The target is a DUF2007 domain-containing protein from Streptosporangiales, possibly a single domain of it. Its binding site spans a face of β-strands, an acidic loop and a neighbouring helix.

Target sequence: MDAIMMLGWLLEHDVNALIRVDAERGGIRPWTFHASGGPQDDRWTVRADAYSAEECLQQVRKALRAHGLDLPEQGS

The binder is an antibody Fv whose heavy-chain (HC) and light-chain (LC) residues are numbered sequentially along each chain. Residues without a chain label belong to the target.

Starting design: VH: EVQLVESGGGLVQPGGSLRLSCSASGFTFSSYRMHWVRQVPGKGLVWISFTSGSGKRIAYADSVRGRFIISRDNAKNTLYLEMNNLRGEDTAVYYCARDEIYDFDWGQGTLVTVSS VL: DIQLTQSPDSLAVSLGERATINCKSSQSLYKDGMIHQQFNWYQQRPGQPPRLLIHWADERASGVPDRFSGSGFGTDFTLTITSLQAEDVAIYYCQQSYNGLMTFGQGTKLEIK

The two are predicted to dock like this:
């Protein structure tokens, strides 16, 4: 699953999300995933910082599963 | 514009009770977690309590658990803090705050003085 | 419970110079590749309520000048103010939050030398 499709899926499930790269943090986990979701009046939040885009997406899936969200696999 | 106005502060004797109010405007009150935070004059910030927008989740700092009761009236856009069995260490400016995930909005505070 | 300890308790810095404030968490905020706790910095000018400067350790809040920056990971966090201005005289607090539960550091007083 690519990042654009993942963000679209998160939008459909009322999750605010962002993926960014910070060139200023080169060599220090420059890939960041950031999300908030759950009940509007009591939202959860999570952040993951990673060394690569691939690691970032692995951490994204793990973080979302901890909040009861299973991203579809590519081709599903 | 978000506005939070605390009231109900004043002088009270040790062992006494006081009820603080925070009137909210400029946003959908029931959609936000709300907090009380206090600050002894000249000292740092100390978190006291929160309530979720619906009132279903509530938590307290250990120092006030069992003596303070947070509540909200979503029909009146008002947050409350009922303070019982007050002690000298409860003397502080009490702030109401709105928990917006990417920002926090603070009131101007109301002073509570616990003194003989 | 997570405790936050700031250093120094106070500092004096000349106008135009760099100020650095540290905050140490009693427990790592990073676990299994994830950070569930928000880590924030607040400014409180004399006679005013606190103002959010930095959220999520390194993200400036709206309207905050870019001379303010945050960094840190795990247990060690830093607020840096470059090109210090007179209006930056304040007490600075670090803070962590998790689903509404909060802890503040003790504060650091910043003065002009």
């Amino acid at each position: 699953m690519d990042a654009i499709m993942m963000l679209g899926w998160l939008l459909e499930h009322d999750v605010n999300a962002l993926i960014r790269v910070d060139a200023e943090r080169g060599g220090i986990r420059p890939w960041t995933f950031h999300a908030s979701g759950g009940p509007q009046d009591d939202r959860w939040t999570v952040r993951a910082d990673a060394y690569s885009a691939e690691e970032c997406l692995q951490q994204v899936r793990k973080a979302l599963r901890a909040h009861g969200l299973d991203l579809p696999e590519q081709g599903s | 514009e978000v506005q939070l106005v605390e009231s109900g502060g004043g002088l009270v004797q040790p062992g006494g009770s006081l009820r603080l109010s925070c009137s909210a405007s400029g946003f959908t009150f029931s959609s936000y977690r709300m907090h009380w935070v206090r600050q002894v004059p000249g000292k740092g910030l100390v978190w006291i309590s929160f309530t979720s927008g619906s009132g279903k989740r509530i938590a307290y700092a250990d120092s006030v658990r069992g003596r303070f009761i947070i509540s909200r009236d979503n029909a009146k856009n008002t947050l409350y803090l009922e303070m019982n069995n007050l002690r000298g260490e409860d003397t502080a400016v009490y702030y109401c705050a709105r928990d917006e995930i990417y920002d926090f909005d603070w009131g101007q505070g109301t002073l509570v003085t616990v003194s003989s | 419970d997570i405790q936050l300890t700031q250093s120094p308790d106070s500092l004096a810095v000349s106008l135009g110079e760099r100020a650095t404030i540290n905050c140490k968490s009693s427990q790592s905020l990073y676990k299994d590749g994830m950070i569930h706790q928000q880590f924030n910095w607040y400014q409180q000018r004399p006679g005013q309520p606190p103002r959010l400067l930095i959220h999520w350790a390194d993200e400036r809040a709206s309207g905050v000048p870019d001379r303010f920056s945050g960094s840190g990971f795990g247990t060690d966090f830093t607020l840096t103010i470059t090109s210090l201005q007179a209006e930056d005289v304040a007490i600075y607090y670090c803070q962590q939050s998790y689903n509404g539960l909060m802890t503040f550091g003790q504060g650091t007083k910043l003065e002009i030398k």

All structures and changes in binding are computed, not measured. In the starting model, CDR-H1 and CDR-H2 hold the loop at Asp41 and Asp42, while CDR-H3 rests against Ser36, Arg43 and Thr45. The light chain covers the strand at Val46 and Arg47, reaches the helix at Lys62, and pairs acidic side chains with target arginines.

The first mutant, HC R33Q, ranks far lower than the starting design, which remains the incumbent. In CDR-H1, HC Arg33 forms a salt bridge with Asp42 and a hydrogen bond to the backbone of Arg43. Glutamine is shorter and neutral, so the missing charge pair is a likely cause, although the mutant cannot be placed reliably on the target.

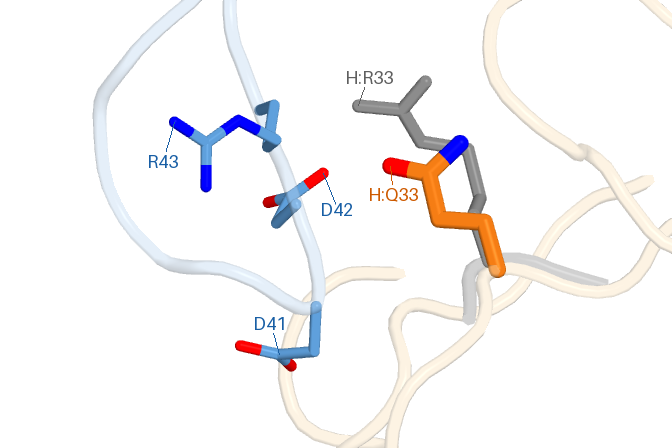
HC R33Q is overlaid on the incumbent's pose, with the old side chain gray, the new one orange, and target Asp41, Asp42 and Arg43 blue. In every panel, a dashed line is a polar contact in that particular model; the text goes by what most predictions agree on, which may be fewer bonds.

With HC S31Y + LC D32S, predicted binding is greatly reduced. HC Ser31 in CDR-H1 only grazes Gln40 and Asp41, whereas LC Asp32 in CDR-L1 makes a backbone hydrogen bond to Lys62. The mutant's binding geometry is uncertain. Added bulk beside the loop or lost negative charge near the lysine could each contribute.

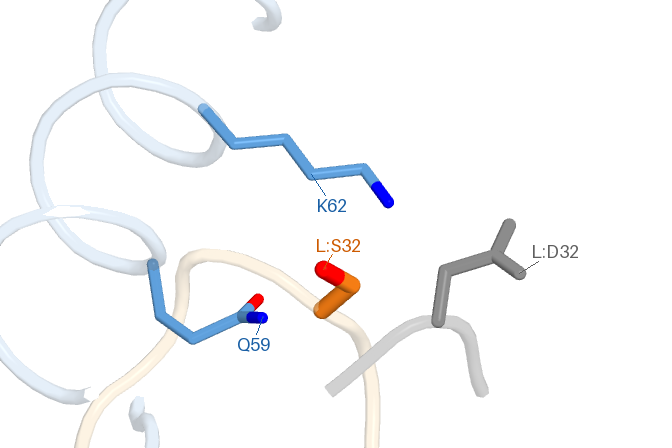
LC D32S is superimposed on the incumbent's pose near Gln59 and Lys62.

The predicted effect of HC S30D + HC R57F is strongly negative. HC Ser30 in CDR-H1 lies at the fringe of Asp41, and HC Arg57 in CDR-H2 forms a salt bridge with Asp42. No dependable model of the complex emerges, but both substitutions make the binder more negative beside an acidic loop, which plausibly disfavors the pairing.

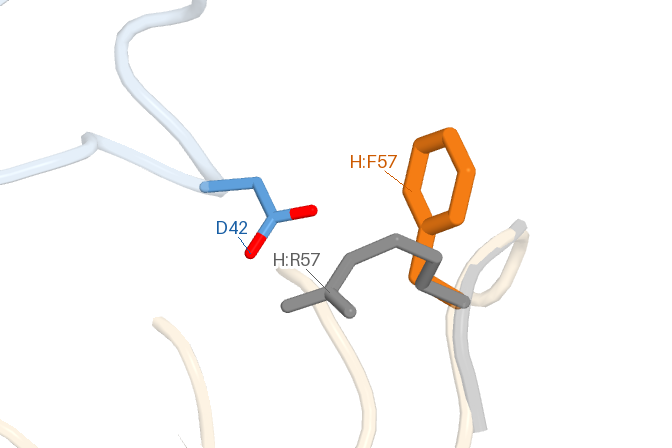
HC R57F is shown beside Asp42, overlaid on the incumbent's pose.

HC S52N + LC W56F ranks lower than the incumbent. HC Ser52 in CDR-H2 sits against Asp42. LC Trp56 in CDR-L2 lies across His34, Thr45, Val46 and Arg47 and hydrogen-bonds to His34. Phenylalanine offers a smaller ring with no donor, and asparagine may crowd the loop, but the mutant's placement is too uncertain to confirm either effect.

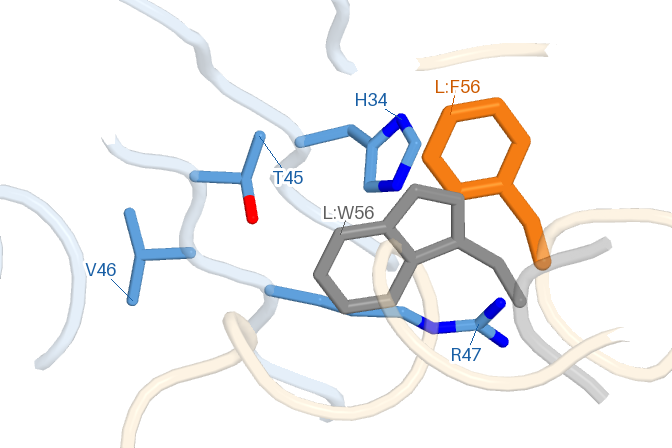
LC W56F is laid onto the incumbent's pose with His34, Thr45, Val46 and Arg47.

Predicted binding is sharply reduced for HC R33M + HC S52G. Both original residues contact Asp42, and the new contacts cannot be assigned with confidence. Methionine is long but uncharged, and glycine has no side chain to pack. Together with HC R33Q, this suggests a need for positive charge at HC position 33, though the glycine may share responsibility.

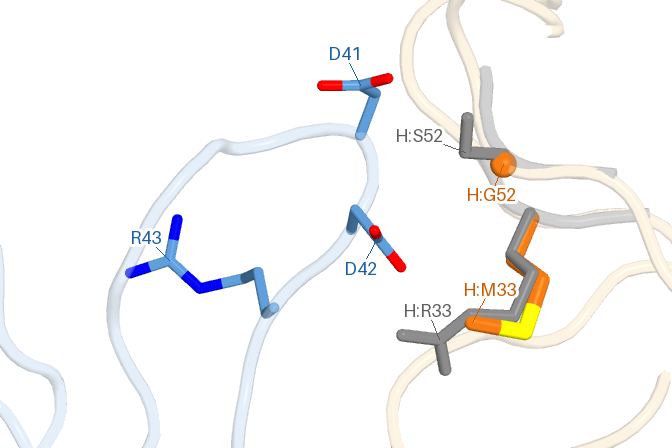
HC R33M + HC S52G is overlaid on the incumbent's pose beside Asp41, Asp42 and Arg43.

HC Y102N + LC E59V has a large negative predicted effect. HC Tyr102 in CDR-H3 makes only glancing contact with Asn16, His34 and Ser36, while LC Glu59 in CDR-L2 forms salt bridges with Arg20 and Arg47. Valine cannot pair with these arginines, which offers the simpler explanation. However, the complex is poorly defined, and a role for the tyrosine is not excluded.

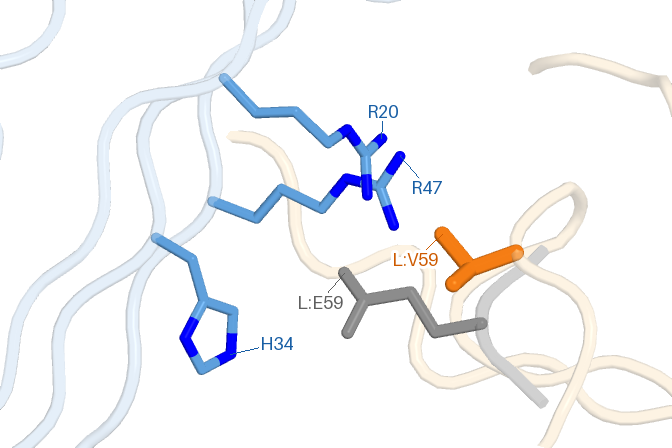
LC E59V is shown with Arg20, His34 and Arg47.

The mutant HC Y32R + LC D32T ranks far lower. HC Tyr32 in CDR-H1 brushes Asp41, and LC Asp32 bonds to Lys62 through its backbone. Threonine could in principle keep that bond, but no trustworthy pose is available to check. As with serine, lost charge at LC position 32 may matter, though neither substitution is tested alone.

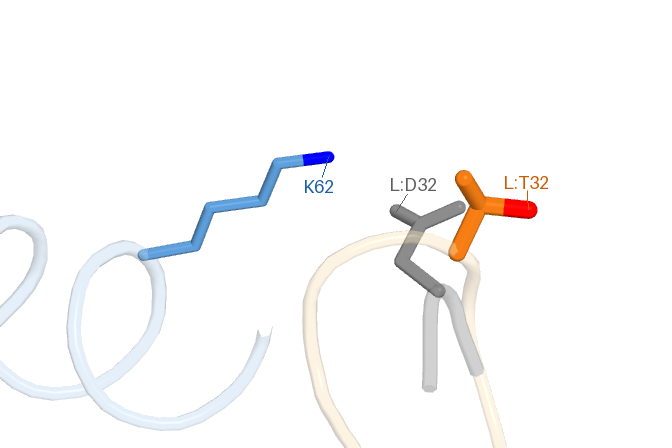
LC D32T is shown next to Lys62.

For HC S54R + HC R57K, predicted binding is greatly reduced. In CDR-H2, HC Ser54 hydrogen-bonds to Asp41 through both backbone and side chain, and HC Arg57 pairs with Asp42. The mutant finds no well-defined position despite its extra positive charge. Side-chain size and hydrogen-bond geometry therefore seem to matter at this loop as well as charge.

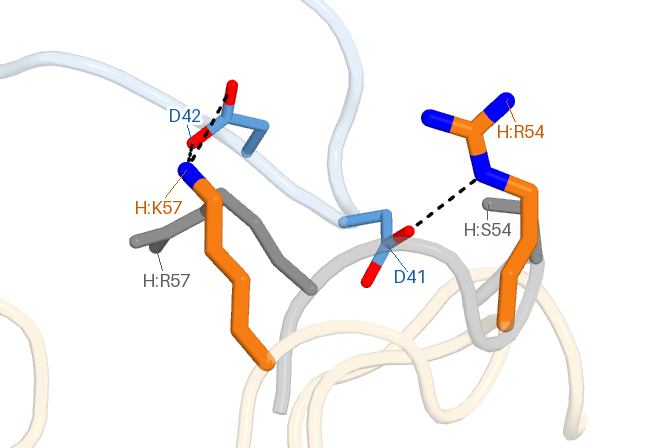
HC S54R + HC R57K is shown with Asp41 and Asp42.

LC Q37A ranks higher and becomes the incumbent. Neither glutamine nor alanine at this CDR-L1 position touches the target consistently. Elsewhere, LC Asp58 loses its salt bridge with Arg25, and LC Glu59 loses its packing against Arg20. The contacts do not explain the gain, which may reflect an indirect change in how CDR-L1 sits.

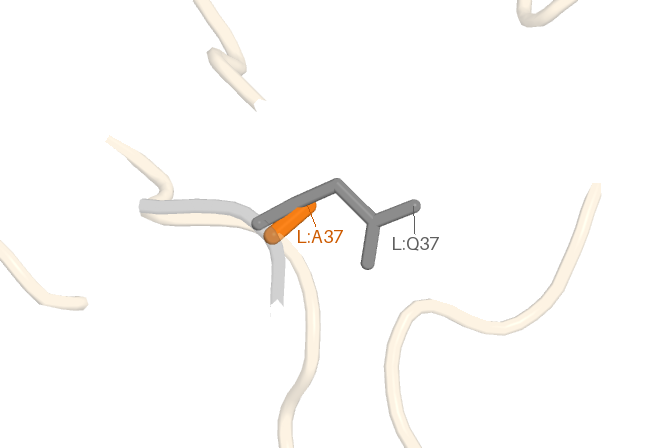
LC Q37A is shown with no target residue near enough to draw.

Against the new incumbent, HC G53Y + LC E59A ranks far lower. The backbone of HC Gly53 in CDR-H2 hydrogen-bonds to Asp41, a close approach that tyrosine may obstruct. LC Glu59 pairs with Arg20 and Arg47 and hydrogen-bonds to His34, which an alanine side chain cannot do. The new contacts are unresolved, but the result agrees with that of the mutant carrying LC E59V.

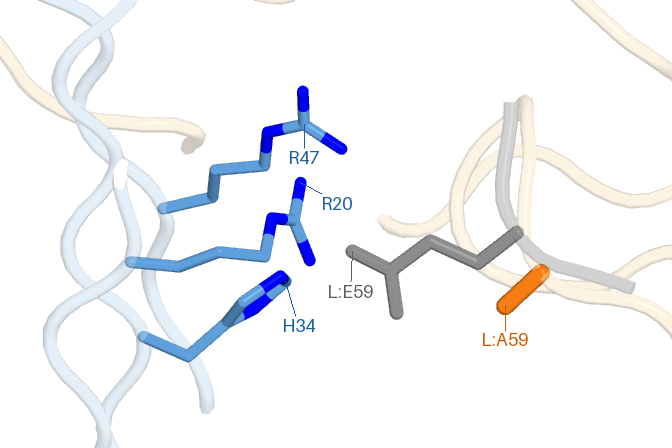
LC E59A is superimposed on the incumbent's pose with Arg20, His34 and Arg47.

With LC M34I + LC A57I, predicted binding is improved, and both substitutions are carried forward. In CDR-L1, LC Ile34 keeps the methionine's contacts with Lys62 and Ala63 and adds Gln59. In CDR-L2, LC Ile57 reaches Arg47, whereas alanine has no persistent contact. LC Tyr30 now packs against and hydrogen-bonds to Asp49, and the LC Asp32 backbone bonds to Gln59, although LC Glu59 loses its salt bridge with Arg47. Fuller packing against helix and strand probably helps, but neither isoleucine can be credited alone.

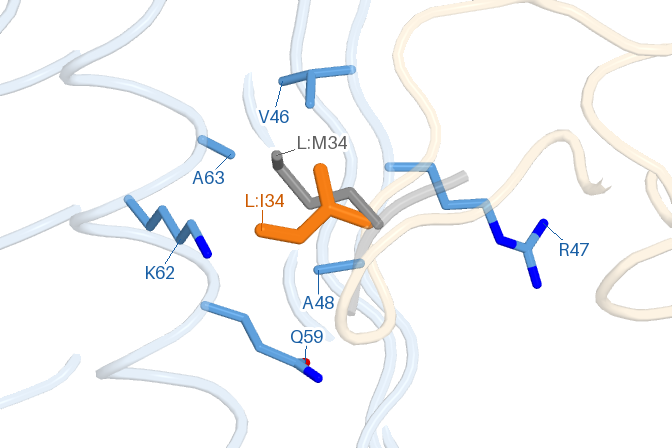
LC M34I is shown with Val46, Arg47, Ala48, Gln59, Lys62 and Ala63.

The predicted effect of LC G33V is strongly negative. LC Gly33 in CDR-L1 shares a backbone-to-backbone hydrogen bond with Asp49, whereas valine merely skims Lys62 and Ala63. The hydrogen bonds from LC Asp32 to Gln59 and from LC His36 to His67 disappear, as does the packing of HC Arg33 against Asp42. Glycine permits backbone angles that β-branched valine resists, so a reshaped loop may account for these scattered losses.

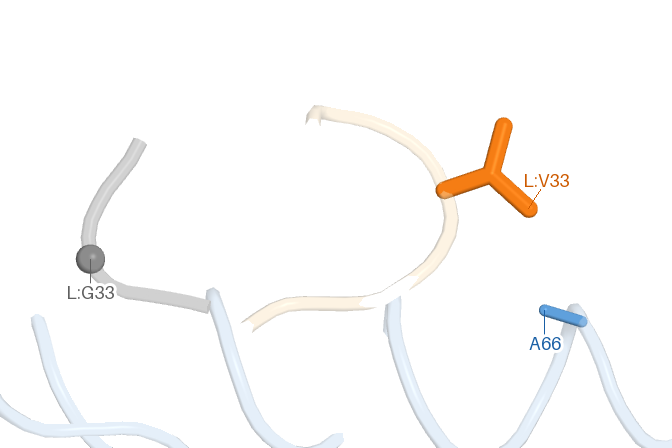
LC G33V is shown near Ala66, with the incumbent laid onto the mutant's pose.

HC I101V + LC I35M ranks higher and replaces the incumbent. In CDR-H3, the smaller HC Val101 stays against Ser36 and exchanges contact with Thr45 for Arg43. In CDR-L1, LC Met35 retains the isoleucine's packing and backbone hydrogen bond with Arg47. These modest changes do not clearly explain the gain. The backbone bonds from LC Asp32 to Gln59 and from LC Gly33 to Asp49 are lost here too, suggesting that their loss alone does not explain the LC G33V result.

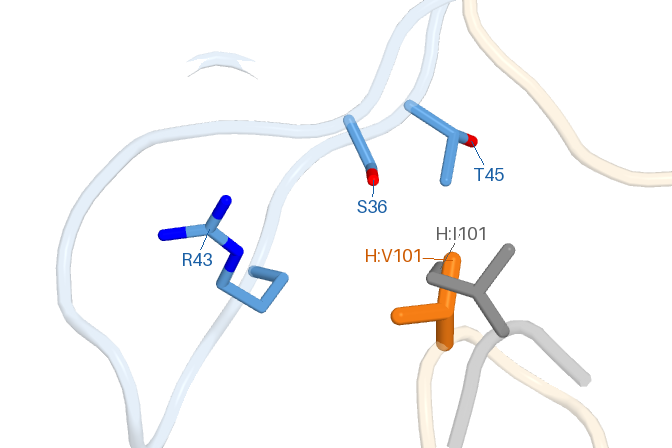
HC I101V is shown with Ser36, Arg43 and Thr45.

Predicted binding is greatly reduced by HC R57N. HC Arg57 packs against Asp42 and forms a salt bridge with it, while the shorter, neutral asparagine makes no lasting contact. HC Arg33 also loses its hydrogen bond to Arg43, HC Ser52 its packing against Asp42, and HC Gly53 its bond to the Asp41 backbone. New contacts from HC Ser31 to Asp41, and from HC Tyr32 and HC Glu100 to Gln40, do not compensate. The arginine appears to keep the heavy chain aligned on the loop.

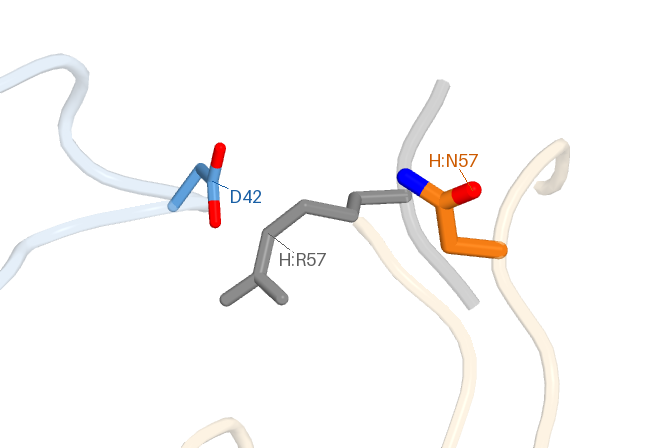
HC R57N is shown beside Asp42.

HC R33K + LC H36L ranks lower, leaving the incumbent in place. HC Lys33 preserves the arginine's contacts with Asp42 and Arg43, and LC Leu36 in CDR-L1 rests on Val46 as histidine does. The losses lie elsewhere, between HC Val101 and Arg43 and between LC Ile34 and Gln59. Retained charge may explain why the drop is smaller than with glutamine or methionine at HC position 33, but either substitution could cause it.

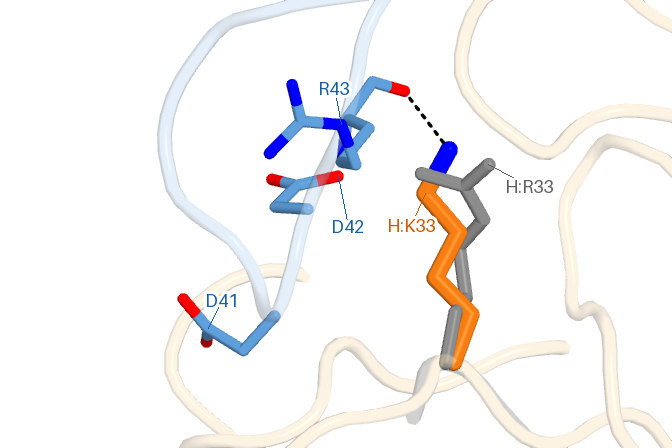
HC R33K is shown with Asp41, Asp42 and Arg43.

The best design overall is HC I101V + LC M34I + LC I35M + LC Q37A + LC A57I. It ranks far higher than the starting design, and its interface is predicted with moderate confidence.

Final design: VH: EVQLVESGGGLVQPGGSLRLSCSASGFTFSSYRMHWVRQVPGKGLVWISFTSGSGKRIAYADSVRGRFIISRDNAKNTLYLEMNNLRGEDTAVYYCARDEVYDFDWGQGTLVTVSS VL: DIQLTQSPDSLAVSLGERATINCKSSQSLYKDGIMHAQFNWYQQRPGQPPRLLIHWIDERASGVPDRFSGSGFGTDFTLTITSLQAEDVAIYYCQQSYNGLMTFGQGTKLEIK

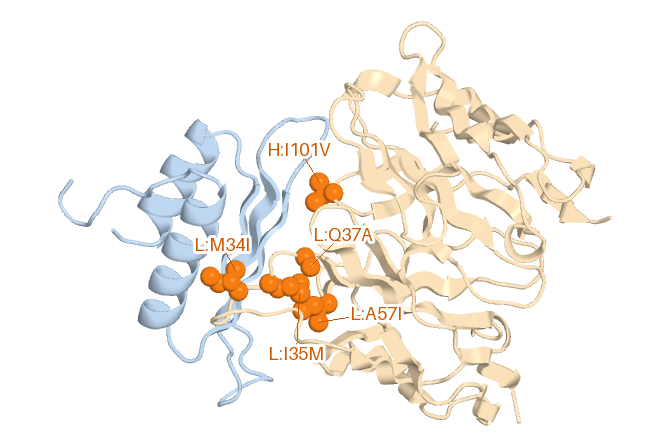
The final complex shows the target in pale blue and the binder in pale orange, with side chains that differ from the start as orange spheres.

At the acidic loop, the predictions favor arginine at HC positions 33 and 57 to pair with Asp42, each supported by a single-substitution mutant. They also favor keeping the small HC Ser52, HC Gly53 and HC Ser54 close to Asp41 and Asp42, although this evidence comes from paired substitutions.

Across the strands and helix, the favored design keeps a large aromatic residue at LC Trp56 and sets acids against basic residues: LC Asp58 against Arg20 and Arg47, LC Glu59 against Arg20, and LC Asp32 against Lys62. Hydrophobic packing comes from LC Ile34 on the helix, LC Met35 and LC Ile57 on Arg47, and HC Val101 on Ser36 and Arg43, all introduced in pairs. Within CDR-L1, glycine is preferred to valine at LC position 33, and alanine to glutamine at LC position 37. The predictions argue against neutralizing the partners of Asp42 or Arg20, adding bulk beside Asp41, and replacing the interface glycines with larger residues.